# Editing a nanobody against a ParE-like toxin domain

The target is a ParE-like toxin domain-containing protein from Verrucomicrobiota.

Target sequence: MTIPSSGTQEFWQLYRALPLPVRMLARKNYALWSANAFHPSLHFKSIGKPNWSVRVGDHYRAVGKFTGDSFLWQWIGTHEDYNKRF

Starting nanobody, numbered sequentially: QVQLQESGGGLVQAGGSLRLSCAASEHNGRPLASGWFRQAPGKEREFVAAIYWVSGSTYYADSVKGRFTISRDNAKRTQYLQMSSLKPEDTAVYYCAAFVLEDTGGTYVLRRYWGQGTQVTVSS

Folding the sequences together gives this model.
Amino acid sequence: MTIPSSGTQEFWQLYRALPLPVRMLARKNYALWSANAFHPSLHFKSIGKPNWSVRVGDHYRAVGKFTGDSFLWQWIGTHEDYNKRF
Amino acid sequence: QVQLQESGGGLVQAGGSLRLSCAASEHNGRPLASGWFRQAPGKEREFVAAIYWVSGSTYYADSVKGRFTISRDNAKRTQYLQMSSLKPEDTAVYYCAAFVLEDTGGTYVLRRYWGQGTQVTVSS
């Protein structure tokens, strides 16, 4: 089941600043998440209201929140920056 | 916990119609979506249709577009799958599903609940 989603301007700015291999991995993980948000490799979980995270490989994370029925991606970055911010 | 009860399955000839119903128990979670999945023998459970709580937007698998319609009656906590132009390949156990955001205090959990299934058999 597909969850409708979009990204904020900040999310896309952060995404474009990522290394190419990480951007490719993020696109792969988005395809998995879109098809099945329950896919175990994603670790899609609430990390404190209102935020939810997924893994982008071992070293990166993406963060967003539900807005009504859809999901809004707000941030993407390194696992280290994630730990400091969230 | 959400309990789901399907009804309306049965035997029908190709080209025929059936209407499936799914009643949900009362619960405190925030509904995100409801839907239908199906599983034919020897196959994995596959997505059929979904309806989203806030927007009312509907989504369908390509194999059923134009033939199946999902709807809901929120007052009865019931959703429906109207199936038309049925084909033998639609033969499966149909499962009602509910996707619910549950508040755990400091976080949320997205839960997926299933009904027990109702058999739909389409004869040629």
């Amino acid at each position: 089941m597909t969850i409708p989603s979009s990204g904020t301007q900040e999310f896309w700015q952060l995404y474009r600043a990522l290394p190419l291999p990480v951007r490719m991995l993020a696109r792969k993980n988005y395809a998995l998440w879109s098809a099945n948000a329950f896919h175990p490799s994603l670790h899609f979980k609430s990390i404190g209201k209102p935020n939810w995270s997924v893994r982008v490989g071992d070293h990166y994370r993406a963060v967003g929140k539900f807005t009504g029925d859809s999901f809004l991606w707000q941030w993407i970055g390194t696992h280290e920056d994630y730990n400091k911010r969230f | 916990q959400v309990q789901l009860q399907e009804s309306g399955g049965g035997l029908v000839q190709a080209g025929g119609s059936l209407r499936l119903s799914c009643a949900a128990s009362e619960h405190n979670g925030r509904p995100l979506a409801s839907g239908w999945f199906r599983q034919a023998p020897g196959k994995e459970r596959e997505f059929v249709a979904a309806i989203y709580w806030v927007s009312g937007s509907t989504y369908y698998a390509d194999s059923v577009k134009g033939r199946f319609t999902i709807s809901r009656d929120n007052a009865k906590r019931t959703q429906y799958l109207q199936m038309s132009s049925l084909k033998p390949e639609d033969t499966a156990v149909y499962y009602c599903a509910a996707f619910v955001l549950e508040d755990t205090g400091g976080t949320y959990v997205l839960r997926r609940y299933w009904g027990q299934g109702t058999q739909v058999t389409v004869s040629s």

Every structure here, and every verdict that an edit strengthens, weakens or maintains binding, comes from computation rather than measurement.

## Round 1: W53E/F99Q

The binder's Trp53, in CDR2, grazes the target's Asp69, while Phe99, in CDR3, packs on the target's Met1 and Phe38. With glutamate and glutamine in their places, computed binding goes down sharply, and the starting design remains the reference.

The variant has no reliable pose to inspect. Glu53 might repel Asp69, or losing the aromatic rings might unsettle the loops, but the edits cannot be separated.

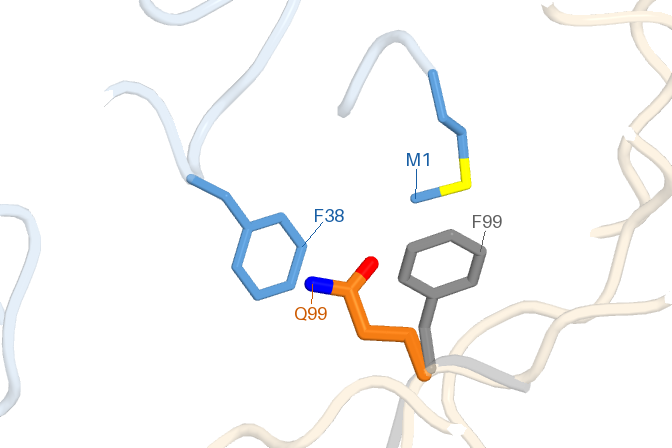
F99Q near target Met1 and Phe38, with the variant overlaid on the earlier pose, the old side chain gray, the new one orange and target residues blue. The close-ups each come from a single predicted structure, whose polar contacts are dashed; the text goes by what most predictions agree on, which may be fewer bonds.

## Round 2: F99D/G106P

Phe99 is edited again, together with CDR3's Gly106, which makes a backbone-to-backbone hydrogen bond with the target's Lys49. The pair comes out ahead in the prediction and becomes the reference.

Asp99 still lies against Met1 and Phe38, so a ring is not essential here. Pro106 keeps the backbone bond, while the binder's Tyr52 loses its packing on Met1. Proline may stiffen the loop in a useful shape, though neither edit is tested alone.

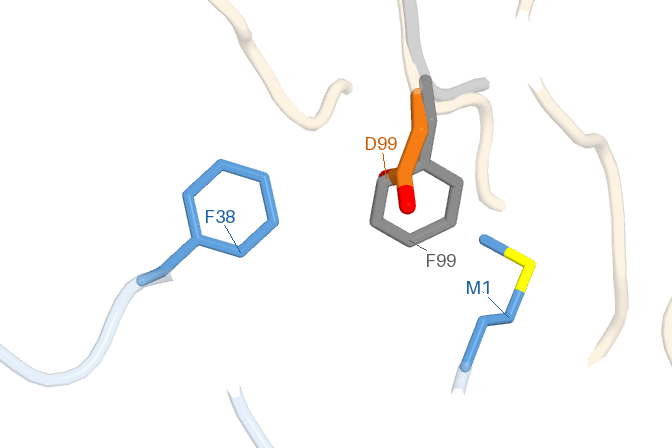
F99D beside target Met1 and Phe38.

## Round 3: V109T

Val109, in CDR3, only brushes the target's Trp52. Threonine leaves computed binding about the same, and the reference stands.

The new residue touches Trp52 just as lightly. Trading a methyl for a hydroxyl probably matters little where the shape is preserved and the contact is marginal.

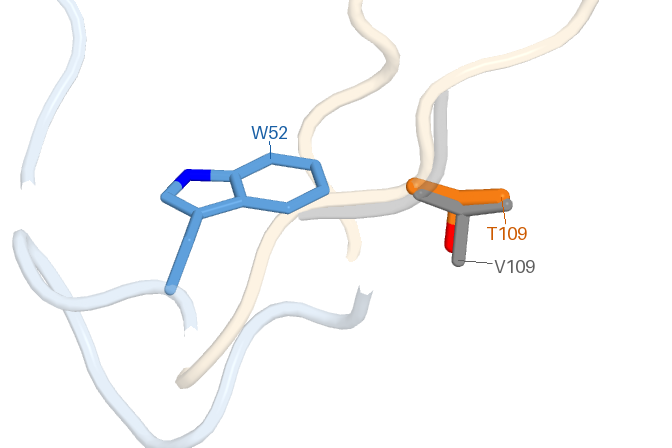
V109T next to target Trp52.

## Round 4: G35W/S55R/L110M

Gly35, in CDR1, skims the target's Met1. Ser55, in CDR2, hydrogen-bonds to the target's Asp69 through backbone and side chain, and Leu110, in CDR3, packs on the target's Phe38 and Trp52. The triple variant is a far poorer predicted binder and is dropped.

No trustworthy pose emerges. Tryptophan may not fit where glycine sat, and arginine, despite its complementary charge, may be too long to reproduce serine's bonds. Any of the edits could be responsible.

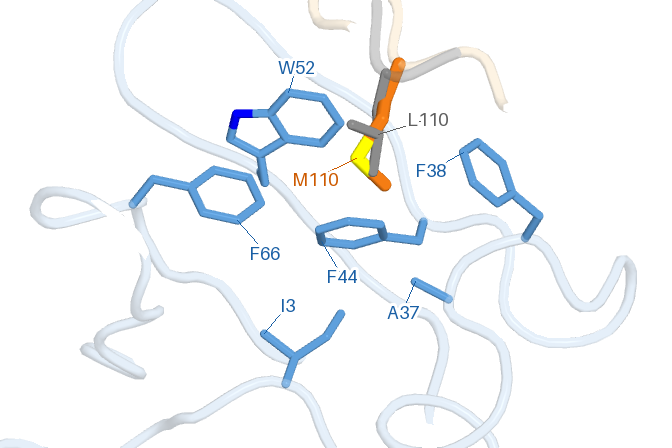
L110M among target Ile3, Ala37, Phe38, Phe44, Trp52 and Phe66.

## Round 5: L32M

CDR1's Leu32 rests on the target's Phe66 and Asp69. Methionine sends computed binding steeply down, so leucine stays.

Met32 touches the same partners, and the binder's Thr107 loses its packing on the target's Ser46, which hardly explains so large a fall. Perhaps leucine's branched shape fits this spot better than a longer, more flexible chain.

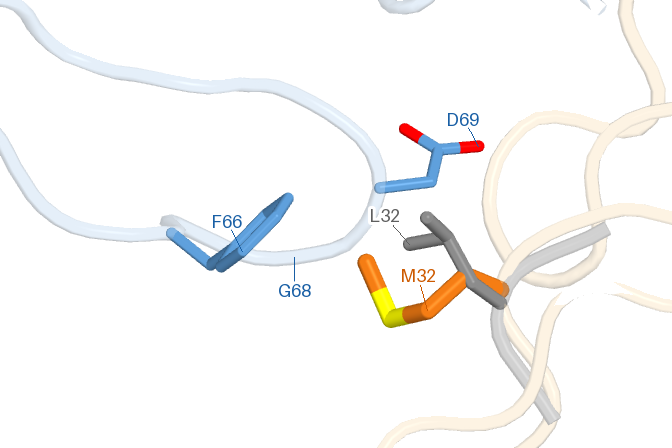
L32M with target Phe66, Gly68 and Asp69.

## Round 6: Y108H

Tyr108, in CDR3, packs on the target's Lys49 and Trp52, and its backbone hydrogen-bonds to the target's Ser46. With histidine, computed binding is essentially unchanged, and the reference keeps tyrosine.

His108 preserves all these contacts. The bond belongs to the main chain, and the packing apparently does not need tyrosine's larger ring or its hydroxyl.

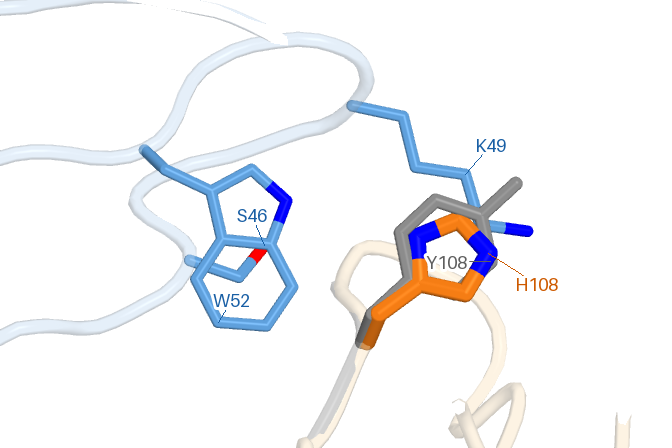
Y108H alongside target Ser46, Lys49 and Trp52.

## Round 7: L101I

Leu101, in CDR3, lies against the target's Trp52 and Phe66. Its isomer isoleucine gives a better predicted binder, which takes over as the reference.

Ile101 keeps Phe66 but gives up Trp52, and the binder's Leu110 now also reaches the target's Phe44. Branching closer to the backbone may let CDR3 settle more snugly on this aromatic surface. Thr107 again loses its packing on Ser46, so that contact seems dispensable.

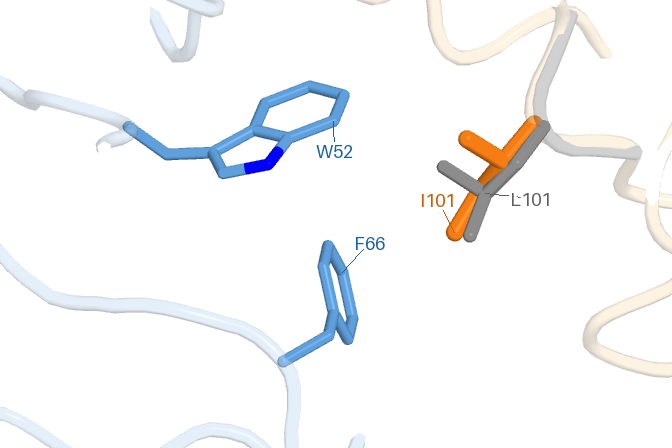
L101I near target Trp52 and Phe66.

## Round 8: A33P/Y108E/R112Q

CDR1's Ala33 lightly touches the target's Met1. In CDR3, Tyr108 engages the target's Ser46, Lys49 and Trp52, and Arg112 packs on its Phe38. This combination comes out behind in the prediction and is not kept.

Locally, little looks amiss: Pro33 packs on Met1, Gln112 retains Phe38, and Glu108 adds a hydrogen bond to Trp52 to tyrosine's contacts. The binder's Phe47 and Asp99 do lose their packing on Met1. Proline may strain CDR1, or glutamine may cover Phe38 less well, but the contacts do not settle it.

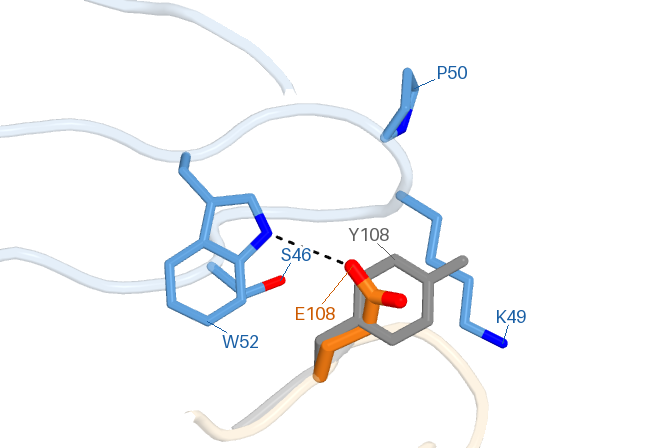
Y108E with target Ser46, Lys49, Pro50 and Trp52.

## Round 9: P106W/T107R

The binder's Pro106 holds the backbone bond to the target's Lys49, while Thr107 skirts the target stretch from Ser46 to Lys49. Computed binding goes down with the larger residues, and both are discarded.

Trp106 lacks the bond and merely grazes Gly48 and Lys49, and Arg107 makes only glancing contact. The added bulk probably disturbs a close main-chain approach, and arginine also brings positive charge near Lys49.

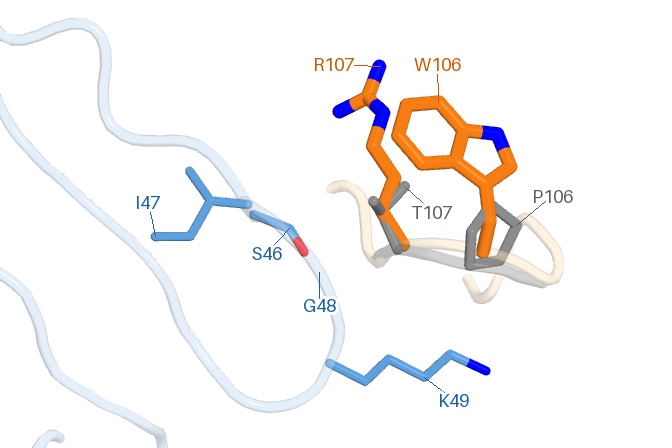
P106W and T107R along target Ser46, Ile47, Gly48 and Lys49.

## Round 10: S34K/D103W

Ser34, in CDR1, has a faint contact with the target's Met1, and Asp103, in CDR3, forms a salt bridge with the target's Lys49. The variant comes out far behind in the prediction, leaving the reference in place.

Lys34 still only grazes Met1, and Trp103 finds no stable partner. Along with the salt bridge go the backbone bonds from the binder's Gly105 and Pro106 to Lys49 and from Tyr108 to Ser46. Gains elsewhere, including a bond from Thr107 to the Ser46 backbone, do not compensate. Asp103 plausibly anchors this part of the loop, although Lys34 may share the blame.

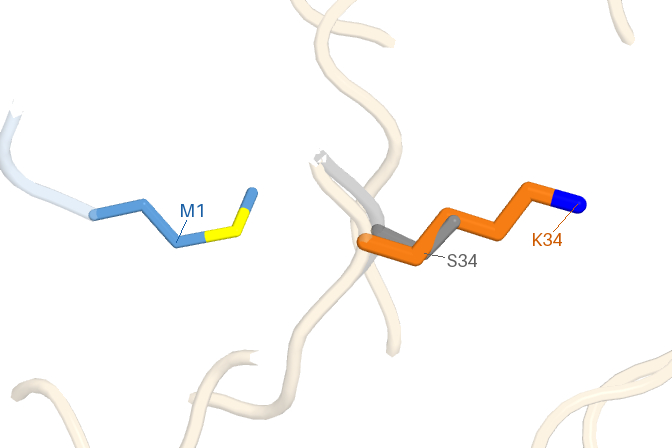
S34K beside target Met1.

## Round 11: P31I/A33V

In CDR1, Pro31 has no lasting contact with the target, and Ala33 just reaches the target's Met1. Computed binding goes up, and both edits enter the reference.

Ile31 also stays clear of the target, but Val33 packs on Met1 and the binder's Leu32 gains the target's Ile3. Valine may supply useful nonpolar surface, or removing proline may let the loop adjust. Phe47 and Asp99 lose Met1 as in round 8, so those losses alone are unlikely to explain that result.

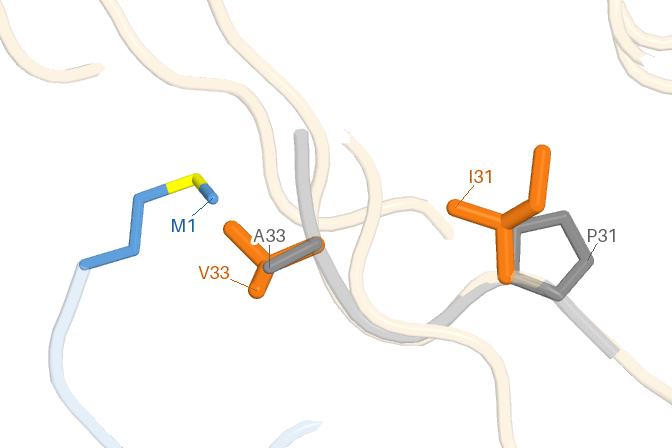
P31I and A33V, with target Met1.

## Round 12: S34K

The binder's Ser34, still at the fringe of the target's Met1, now changes to lysine on its own. The result is a poorer predicted binder, and serine is retained.

Lys34 forms no firm contact. The binder's Phe47 regains Met1, while its Val54 loses packing on the target's Gly68. A long, charged chain may be awkward to house here. This suggests that lysine contributed to the fall in round 10, with D103W probably adding to it.

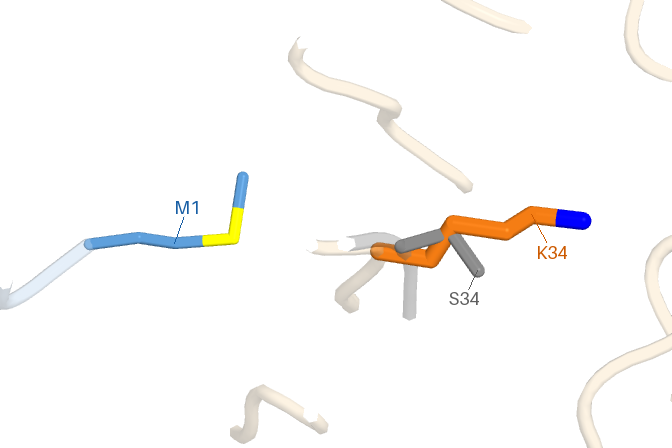
S34K and target Met1.

## Round 13: V33E/G105A

The binder's Val33 packs on the target's Met1, and the backbone of Gly105 hydrogen-bonds to the target's Lys49. Together these edits drive computed binding far down, and neither is carried forward.

Glu33 still touches Met1 but puts a charge against a nonpolar side chain. Ala105 loses the Lys49 bond, perhaps because the turn needs a conformation that favors glycine. Either could outweigh the new contacts that the binder's Tyr52 makes with the target's Thr2 and Ile3.

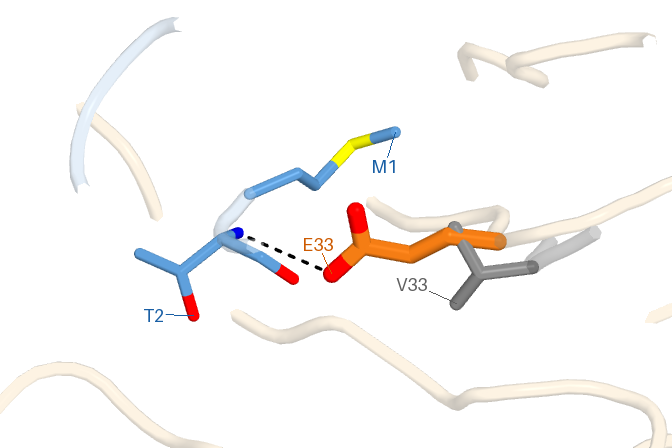
V33E near target Met1 and Thr2.

## Round 14: D99M/Y108E/R111K

These edits all lie in CDR3. Asp99 now packs only on the target's Phe38, which Arg111 brushes, and Tyr108 meets the target's Ser46, Lys49 and Trp52. The variant comes out ahead in the prediction and replaces the reference.

Met99 spans Met1 and Phe38, nonpolar partners that should suit it better than aspartate, although the binder's Ala50 loses Met1. Glu108 keeps tyrosine's contacts and again hydrogen-bonds to Trp52, with its charge near Lys49. Lys111 stays peripheral. Credit cannot be divided, especially as Glu108 also appeared in round 8's poorer predicted binder.

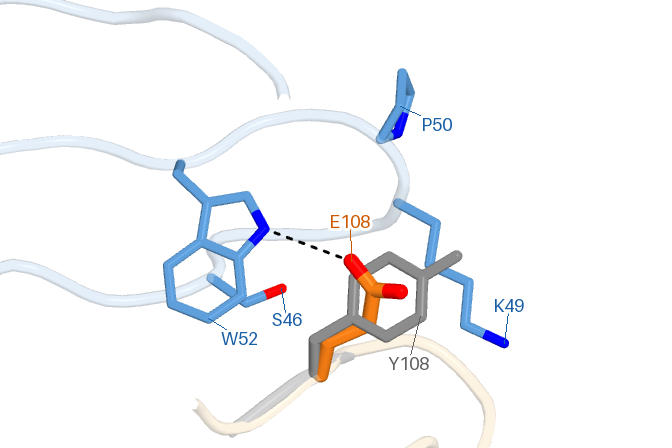
Y108E among target Ser46, Lys49, Pro50 and Trp52.

## Round 15: L32R/S55T/D103L

The binder's Leu32 packs on the target's Ile3, Phe66 and Asp69, Ser55 hydrogen-bonds to Asp69, and Asp103 pairs with the target's Lys49. This set makes a much poorer predicted binder and is set aside.

Thr55 preserves serine's bonds and adds packing, making it the least likely culprit. Arg32 keeps Phe66 but loses Ile3 and Asp69, and it bonds to the target's Gly68 backbone while the binder's Arg30 ceases to. Leu103 has no steady partner, and Gly105 and Pro106 again release Lys49, which supports an anchoring role for aspartate.

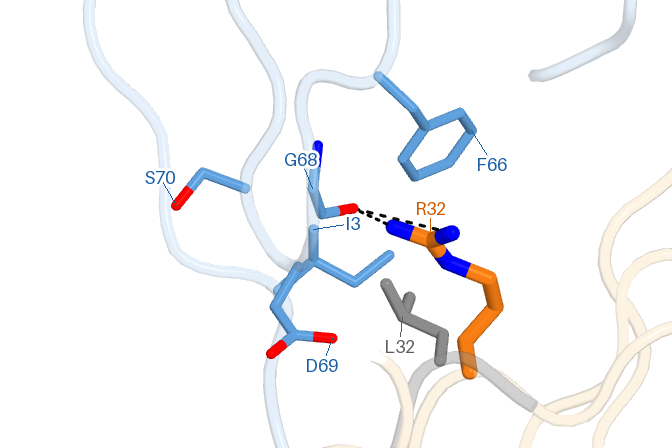
L32R with target Ile3, Phe66, Gly68, Asp69 and Ser70.

## Round 16: Y52N/T107D

The binder's Tyr52, in CDR2, hydrogen-bonds to the backbone of the target's Thr2 and packs on its Pro4 and Asp69. Thr107 lies loosely along the target's Ser46 to Lys49. Computed binding goes down heavily, and the reference is unchanged.

Asn52 retains only Asp69. Asp107 packs on Ser46 and hydrogen-bonds to it and to the Gly48 backbone, and the binder's Met99 gains the target's Ile3. Losing tyrosine's reach to the target's N-terminus is the likelier cause, though burying Asp107 could also carry a cost.

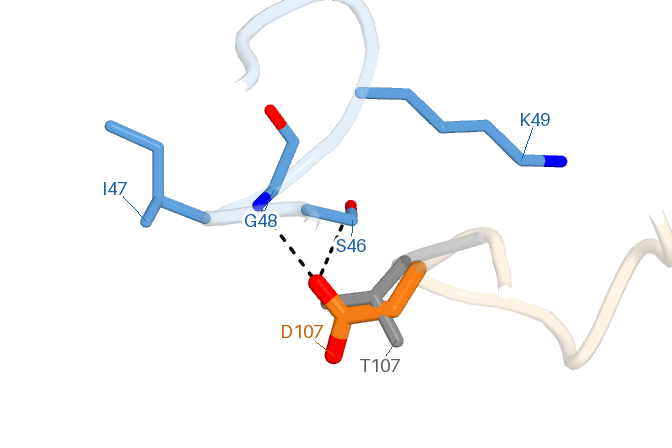
T107D against target Ser46, Ile47, Gly48 and Lys49.

## The resulting design

The best design is the round 14 reference, carrying P31I/A33V/F99M/L101I/G106P/Y108E/R111K relative to the start. It is a far better predicted binder than the starting nanobody, with a confidently modelled interface.

Final sequence: QVQLQESGGGLVQAGGSLRLSCAASEHNGRILVSGWFRQAPGKEREFVAAIYWVSGSTYYADSVKGRFTISRDNAKRTQYLQMSSLKPEDTAVYYCAAMVIEDTGPTEVLKRYWGQGTQVTVSS

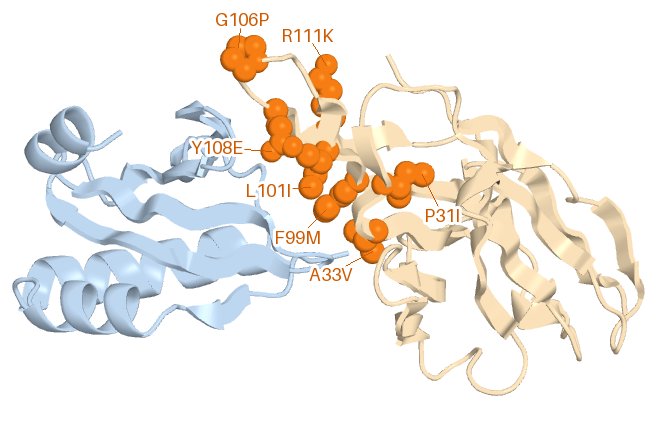
The whole final complex, with the target pale blue, the binder pale orange and side chains that differ from the start as orange spheres.

## What this target wants from a binder

The predictions favor well-fitted nonpolar side chains over the target's N-terminus and aromatic residues. The binder's Val33, Phe37 and Met99 surround Met1, Leu32 and Ile101 meet Phe66, and Leu110 covers Phe38, Phe44 and Trp52, with Arg112 also on Phe38. Shape appears to matter: computed binding goes up with isoleucine at 101 and falls steeply with methionine at 32.

Around the target's Lys49, they favor an acidic binder residue at 103, glycine at 105 and proline at 106, preserving the salt bridge and backbone bonds. Position 108 accepts tyrosine, histidine or glutamate, and 109 valine or threonine. Near the target's Gly68 and Asp69, the favored design keeps hydrogen bonds from Arg30, the Val54 backbone and a small hydroxyl residue at 55, with Tyr52 reaching to Thr2 and Pro4.

Lysine at binder position 34 is disfavored on its own. On the weaker evidence of combined edits, the predictions also argue against charge at 32 or 33, bulk at 35 or 106, shortening Tyr52 and replacing Asp103 with a nonpolar residue.